A helical minibinder against a PTS sugar transporter subunit IIB

The target, PTS sugar transporter subunit IIB from an unclassified Ligilactobacillus: MIKVLAACGSGMGSSMMIRLKIQKILKDMGVDAQVESTSVAEAKSIGKQYDIVVVSEQLTNQFGEMPNTHLVGLKNLMDDAEIKDKITPLIAK

The starting binder, 71 residues long: MSERERRRALRESLAYYGGLMIQEMIRKQSRRELRRQFREALEDFGLSRRMIREMLRLFPRIYRRAKRAAQ

In silico complex, binder last:
């Protein structure tokens, strides 16, 4: 099971919409995943507990090194193809 | 894909996931609060002013559909 944390913007609505989109994409791919959403501030603190952290690309420089976590920056958060292209290589074999 | 087709696909995606967000929150927030959450999410995604206006015009339909689905 893959643990994914989504965080975007300042509002919980945008983070929830991105979480729901990532959940659907991963489900459609047959991936067993737990997808959660939170604030960017909290994600900087707890993100290392997850396999993948997804944020807006412009926010990636706010995160420190997380050696066991893949930090994914998205240029367009509503672009299904970008999400799939960047997450697919990270799915453990 | 044409620019028109890309814009239509984006509108459909926003309506779908906005509807799912509304379904999850409808028991905790009023319609006015959910509209505000939807608008703020659209702004967070960096969408054009035109796209935001279009989606807010659609909000009453998105909300009603989500409300029915939540029953």

The site centres on a target helix that presents the nonpolar Met16, Met17, Ile18 and Leu20 alongside the basic Arg19, Lys21 and Lys24. A glycine- and serine-rich loop leads into this helix, and target Leu77, Met78 and Asp80 lie nearby. The binder meets this surface with its first two helices. All structures and binding outcomes described here are computed, not measured.

Trial 1. E24K/D44F replaces two acidic residues of the starting binder. Glu24, on the first helix, touches target Met16 and forms a salt bridge with Arg19; Asp44, on the second, lies against target Gly9 and hydrogen-bonds to Ser14. Assessed against the target, the variant shows a predicted loss in affinity. Lys24 rests on target Met16 and Leu20, Phe44 meets target Cys8, Ser14 and Leu77, and binder Phe45 leaves target Ile18. The new packing probably fails to repay the lost polar bonds. The starting design remains the incumbent, the best so far.

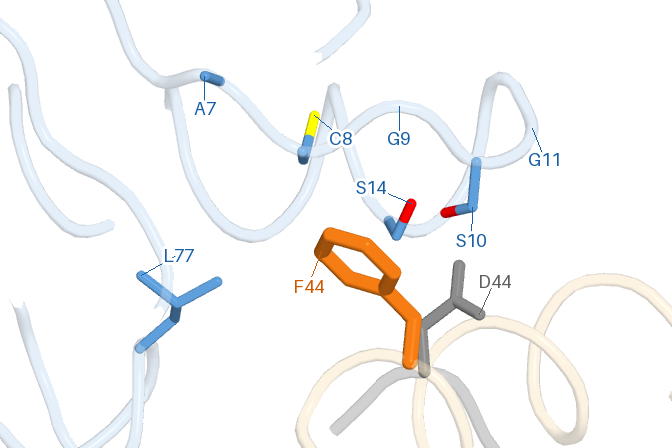
D44F near target Cys8, Ser14 and Leu77, with the old side chain gray, the new one orange and target residues blue. The close-ups each come from a single predicted structure, whose polar contacts are dashed; the text counts only contacts that most of the models share.

Trial 2. S13D alters a first-helix serine that hydrogen-bonds to target Lys21. Modelling suggests that the binder gains affinity. Asp13 now forms a salt bridge with that lysine, an attraction that apparently outweighs repulsion from nearby target Asp80. The edit is carried forward.

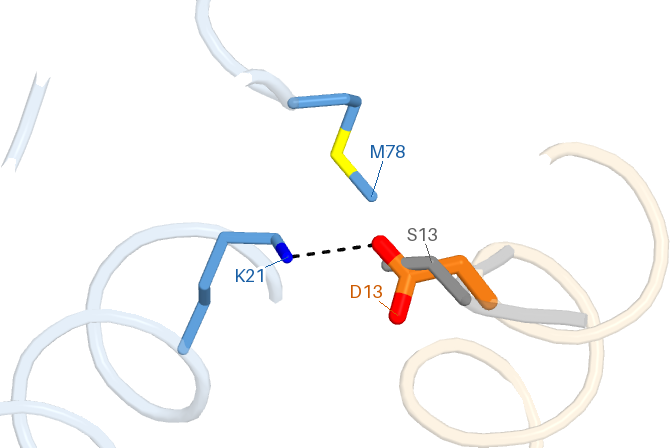
S13D beside target Lys21 and Met78.

Trial 3. D13E/M21F lengthens the acid paired with target Lys21 and puts a ring in place of the first-helix methionine lying on target Gly13, Met16 and Met17. With these edits, predicted affinity falls. Both residues keep their partners, and Glu13 adds target Met78, but binder Tyr17 loses target Met17 and binder Gln37 loses its hydrogen bond to the target Gly13 backbone. The rigid ring may displace its neighbours, though Glu13 could share the blame. The incumbent stands.

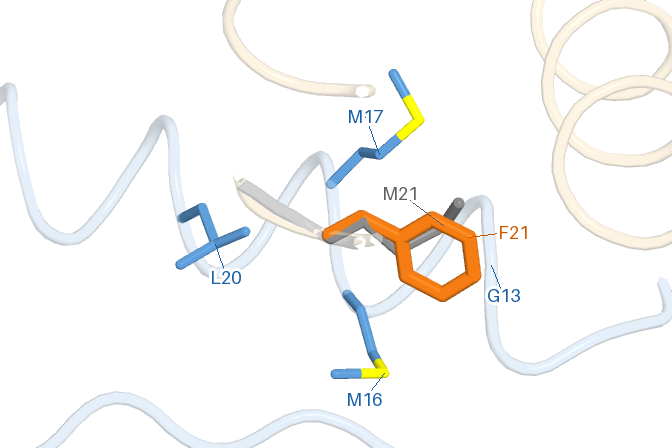
M21F among target Gly13, Met16, Met17 and Leu20.

Trial 4. E24R/A41G reverses the charge facing target Arg19 and removes a second-helix methyl group resting on target Ser14. According to the structural model, the pair greatly decreases binding. Arg24 lies along target Met16 and Leu20 but brings positive charge close to Arg19, while Gly41 hardly reaches target Ser14. Repulsion, lost packing and glycine's weak helix propensity may all contribute. Neither edit is kept.

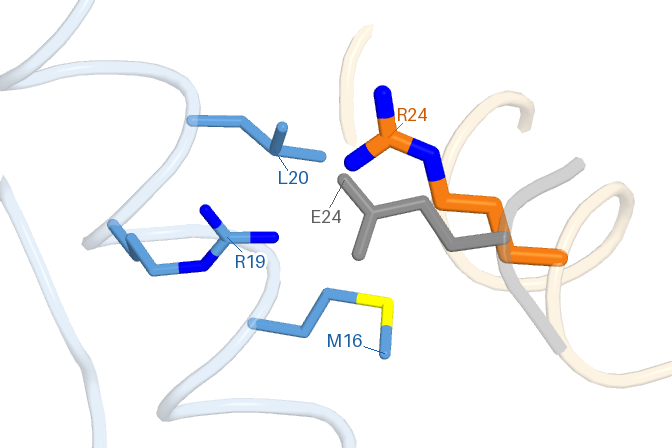
E24R with target Met16, Arg19 and Leu20.

Trial 5. M21D puts an acid where binder Met21 covers target Gly13, Met16 and Met17. After this edit, the binder is expected to show a large loss in affinity relative to the incumbent, which stays. The complex cannot be modelled reliably, so its contacts are unknown. A likely cause is the cost of stripping water from a carboxylate to set it against nonpolar side chains.

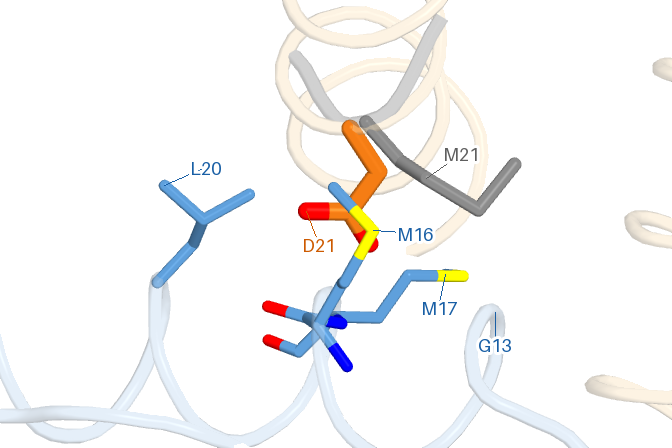
M21D laid onto the incumbent's pose, with target Gly13, Met16, Met17 and Leu20.

Trial 6. M21Y/E24Q changes the same methionine and neutralizes the binder glutamate paired with target Arg19. Evaluated against the target, this variant shows a large loss in computed affinity and is dropped. No dependable binding arrangement emerges. Tyrosine may be too bulky here and glutamine cannot form a salt bridge, but the two effects are not separated.

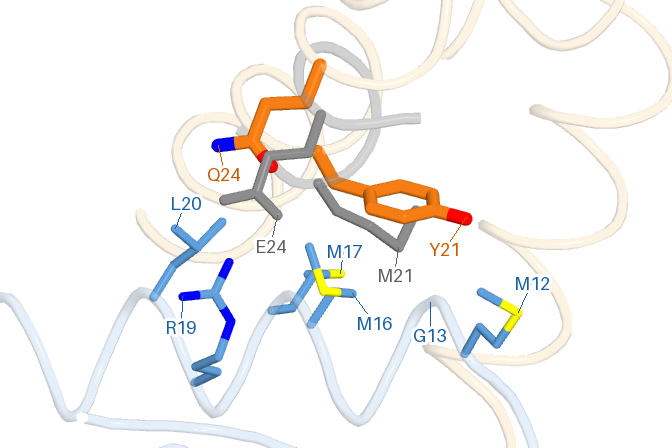
M21Y/E24Q near target Met16, Met17, Arg19 and Leu20.

Trial 7. A41M/F45Y enlarges two second-helix residues: Ala41, against target Ser14, and Phe45, set among target Ser14, Met17, Ile18, Leu77 and Met78. Modelling suggests that the binder loses much of its affinity. Its placement is too uncertain to yield contacts. Methionine may crowd a close approach between helices, or the tyrosine hydroxyl may lack a partner in a mostly nonpolar hollow. The incumbent is unchanged.

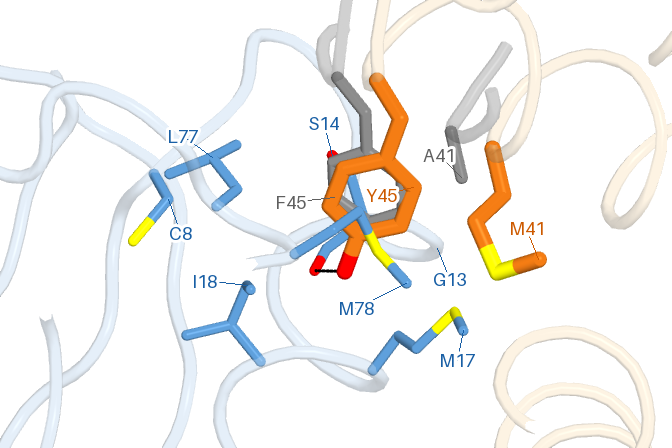
A41M/F45Y with target Ser14, Met17, Ile18, Leu77 and Met78.

Trial 8. M21Y/D44L replaces the methionine over target Met16 and Met17, together with the aspartate that hydrogen-bonds to target Ser14 and the Ser10 backbone. With this pair, predicted affinity falls steeply, and both edits are discarded. Again there is no trustworthy model of the complex. Tyr21, shared with trial 6, is a suspect, but leucine also cannot supply the aspartate's hydrogen bonds.

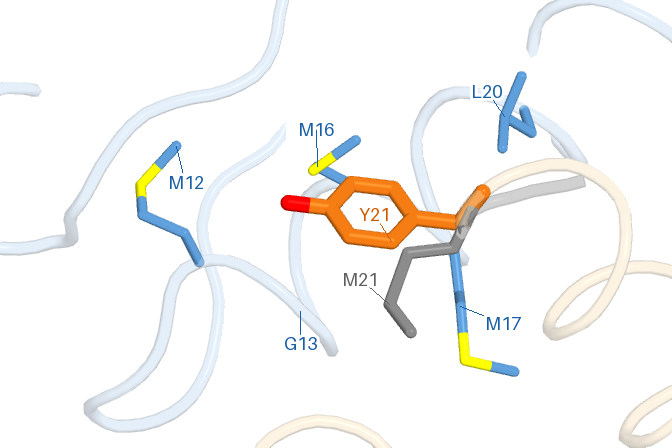
M21Y laid onto the incumbent's pose, near target Gly13, Met16 and Met17.

Trial 9. Y17F/E24Y removes the hydroxyl from first-helix Tyr17, which spans target Met17, Leu20, Lys21 and Lys24, and replaces the acid facing target Arg19. According to the structural model, these edits decrease binding. Phe17 keeps the same partners, whereas Tyr24 lies on target Met16 and Leu20 without a salt bridge. That missing bridge is the likelier cause, although neither edit is tested alone. The incumbent holds.

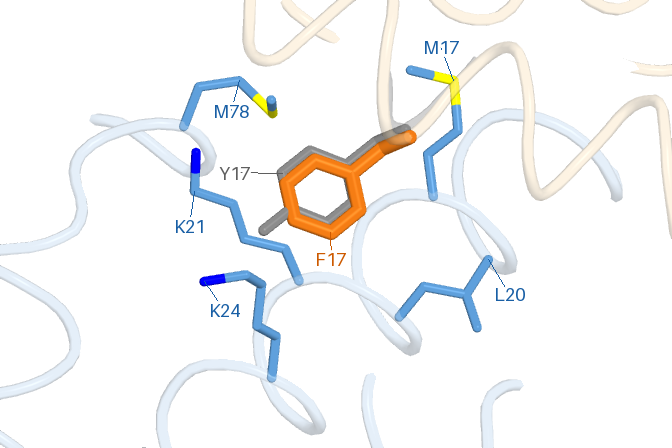
Y17F against target Met17, Leu20, Lys21 and Lys24.

Trial 10. M21A/F38Y shortens the methionine covering target Gly13, Met16 and Met17, and adds a hydroxyl to second-helix Phe38, which also touches target Met17. After these edits, the binder is predicted to have less affinity than the incumbent. Tyr38 keeps its contact, but Ala21 only grazes the target helix and binder Gln37 loses its bond to target Gly13. An underfilled interface plausibly explains the result. The variant is set aside.

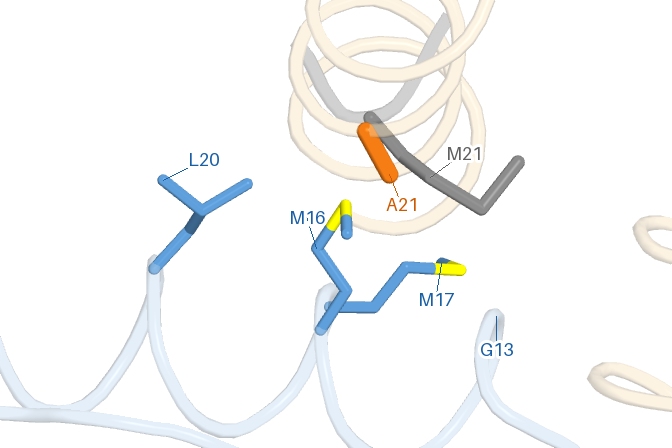
M21A opposite target Gly13, Met16, Met17 and Leu20.

Trial 11. A9K/L47V changes a first-helix alanine and a loop leucine, neither in steady contact with the target. Assessed against the target, the variant shows a predicted gain in affinity. Lys9 forms a salt bridge with target Asp80 despite lying near target Lys21, and binder Leu10 now meets target Met78. Val47 makes no lasting contact, so the new bridge is the more visible explanation, but credit cannot be assigned to one edit. Both join the incumbent.

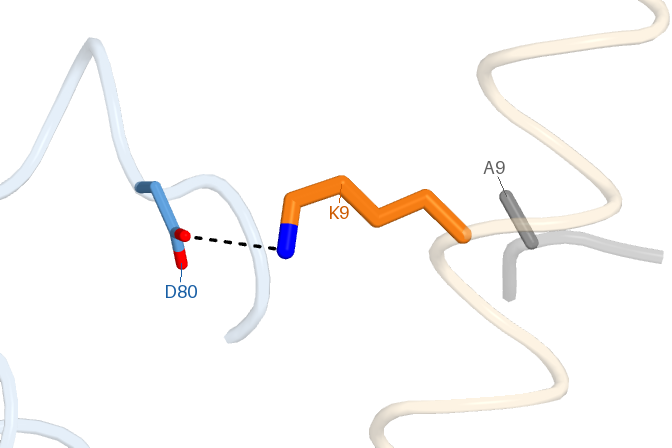
A9K and target Asp80.

Trial 12. E3R/M25Q alters two first-helix residues: Glu3, which has no consistent target partner, and Met25, which touches target Met16. Modelling suggests that the binder gains affinity, and both edits are kept. Arg3 likewise has no steady partner, and Gln25 still touches target Met16. Binder Ala41 gains target Gly13 as binder Met21 and Gln37 lose it, and binder Glu24 leaves target Met16. These shifts do not readily explain the gain.

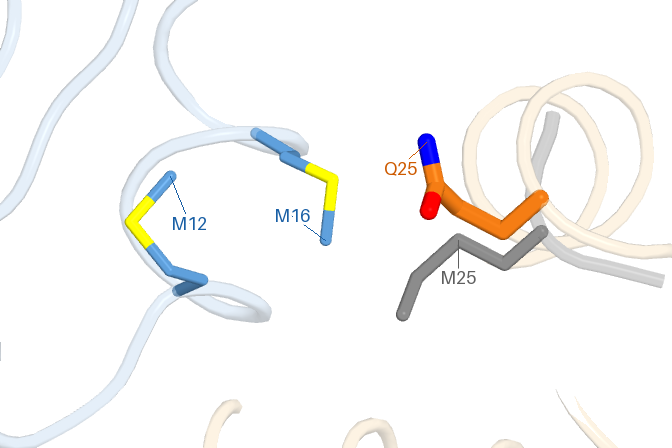
M25Q beside target Met12 and Met16.

Trial 13. L10F enlarges the first-helix leucine resting on target Met78. With this edit, computed affinity falls, so Leu10 stays. Phe10 touches the same methionine, and the contacts offer no clear reason. A flat ring may simply fit less well than leucine.

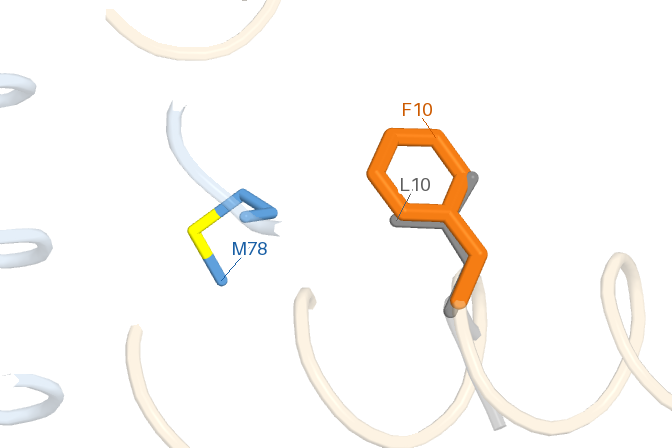
L10F next to target Met78.

Trial 14. D13S restores the original serine in place of the aspartate paired with target Lys21. According to the structural model, the edit decreases binding. Ser13 offers that lysine only a hydrogen bond, and binder Lys9 loses its salt bridge to target Asp80. This agrees with trial 2 and suggests that the alternating charges work as a network. Asp13 is retained.

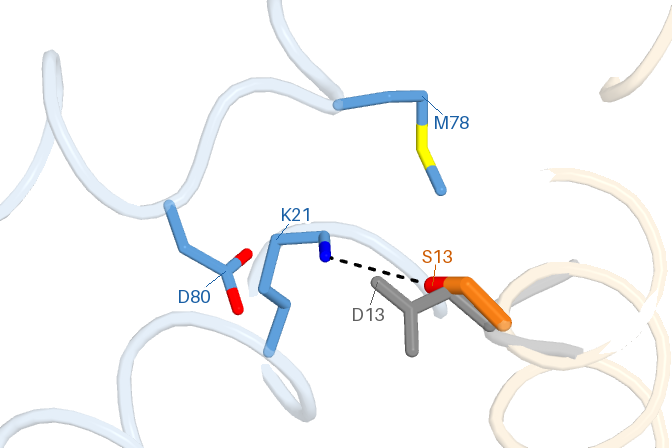
D13S with target Lys21, Met78 and Asp80.

Trial 15. D13I/E24Q removes the binder's acids facing target Lys21 and Arg19. After these edits, the binder is expected to show a large loss in affinity relative to the incumbent. Ile13 merely brushes target Met78, Gln24 holds target Arg19 by a hydrogen bond, and binder Lys9 again loses its bridge to target Asp80. Giving up charge pairs on both sides of the nonpolar patch probably accounts for the size of the drop. Neither edit is adopted.

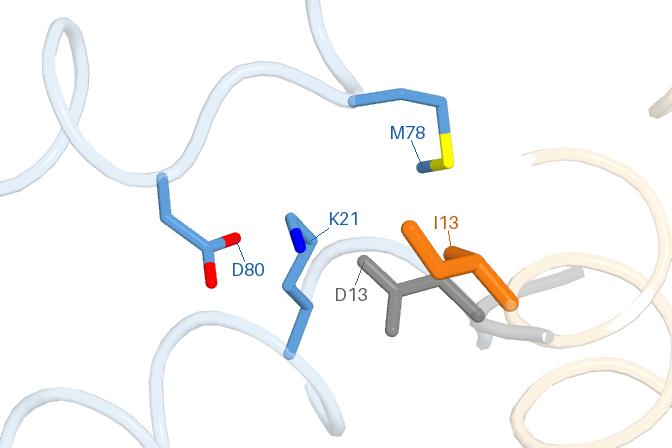
D13I near target Lys21, Met78 and Asp80.

Trial 16. M21I substitutes a branched side chain of similar size for the methionine on target Met16 and Met17. Evaluated against the target, the variant shows a large predicted loss in affinity and is dropped. Ile21 keeps both partners and adds target Leu20, while binder Gln25 loses target Met16. So modest a rearrangement hardly explains the loss; branching near the backbone may prevent the fit that flexible methionine achieves.

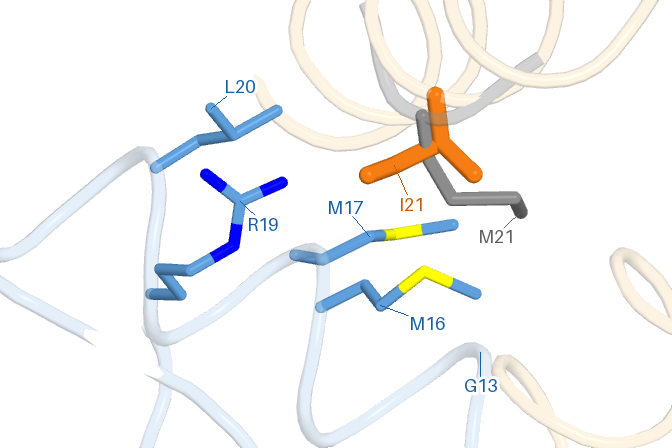
M21I among target Gly13, Met16, Met17 and Leu20.

The best design is the incumbent from trial 12, carrying E3R/A9K/S13D/M25Q/L47V. It is predicted to bind far better than the starting design, and its interface is modelled with confidence.

Its sequence: MSRRERRRKLREDLAYYGGLMIQEQIRKQSRRELRRQFREALEDFGVSRRMIREMLRLFPRIYRRAKRAAQ

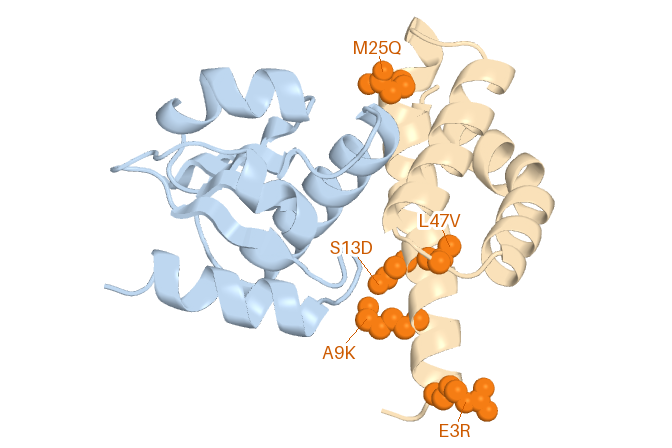
The final complex, with the target pale blue, the binder pale orange and side chains that differ from the start as orange spheres.

The predictions favor a closely fitted nonpolar centre. Binder Met21 covers target Met16 and Met17, the rings of binder Tyr17 and Phe38 also meet target Met17, and binder Phe45 reaches target Ile18, Leu77 and Met78. Binder Leu10 and Leu14 add packing on target Met78, and binder Tyr16 lies against target Lys24. Methionine at position 21 and leucine at 10 have support from single edits; the others are inferred from contacts or paired edits.

Around that centre, the predictions favor complementary polar groups on the binder: aspartate at 13 for target Lys21, lysine at 9 for target Asp80, glutamate at 24 for target Arg19, and aspartate at 44 for target Ser10 and Ser14, with a small alanine nearby at 41. Of these, only Asp13 is tested in isolation. The models disfavor charge or branching at binder position 21 and, on the evidence of paired edits, rings or truncation there, added bulk at 41 and 45 together, and trading the interface acids for basic or neutral side chains.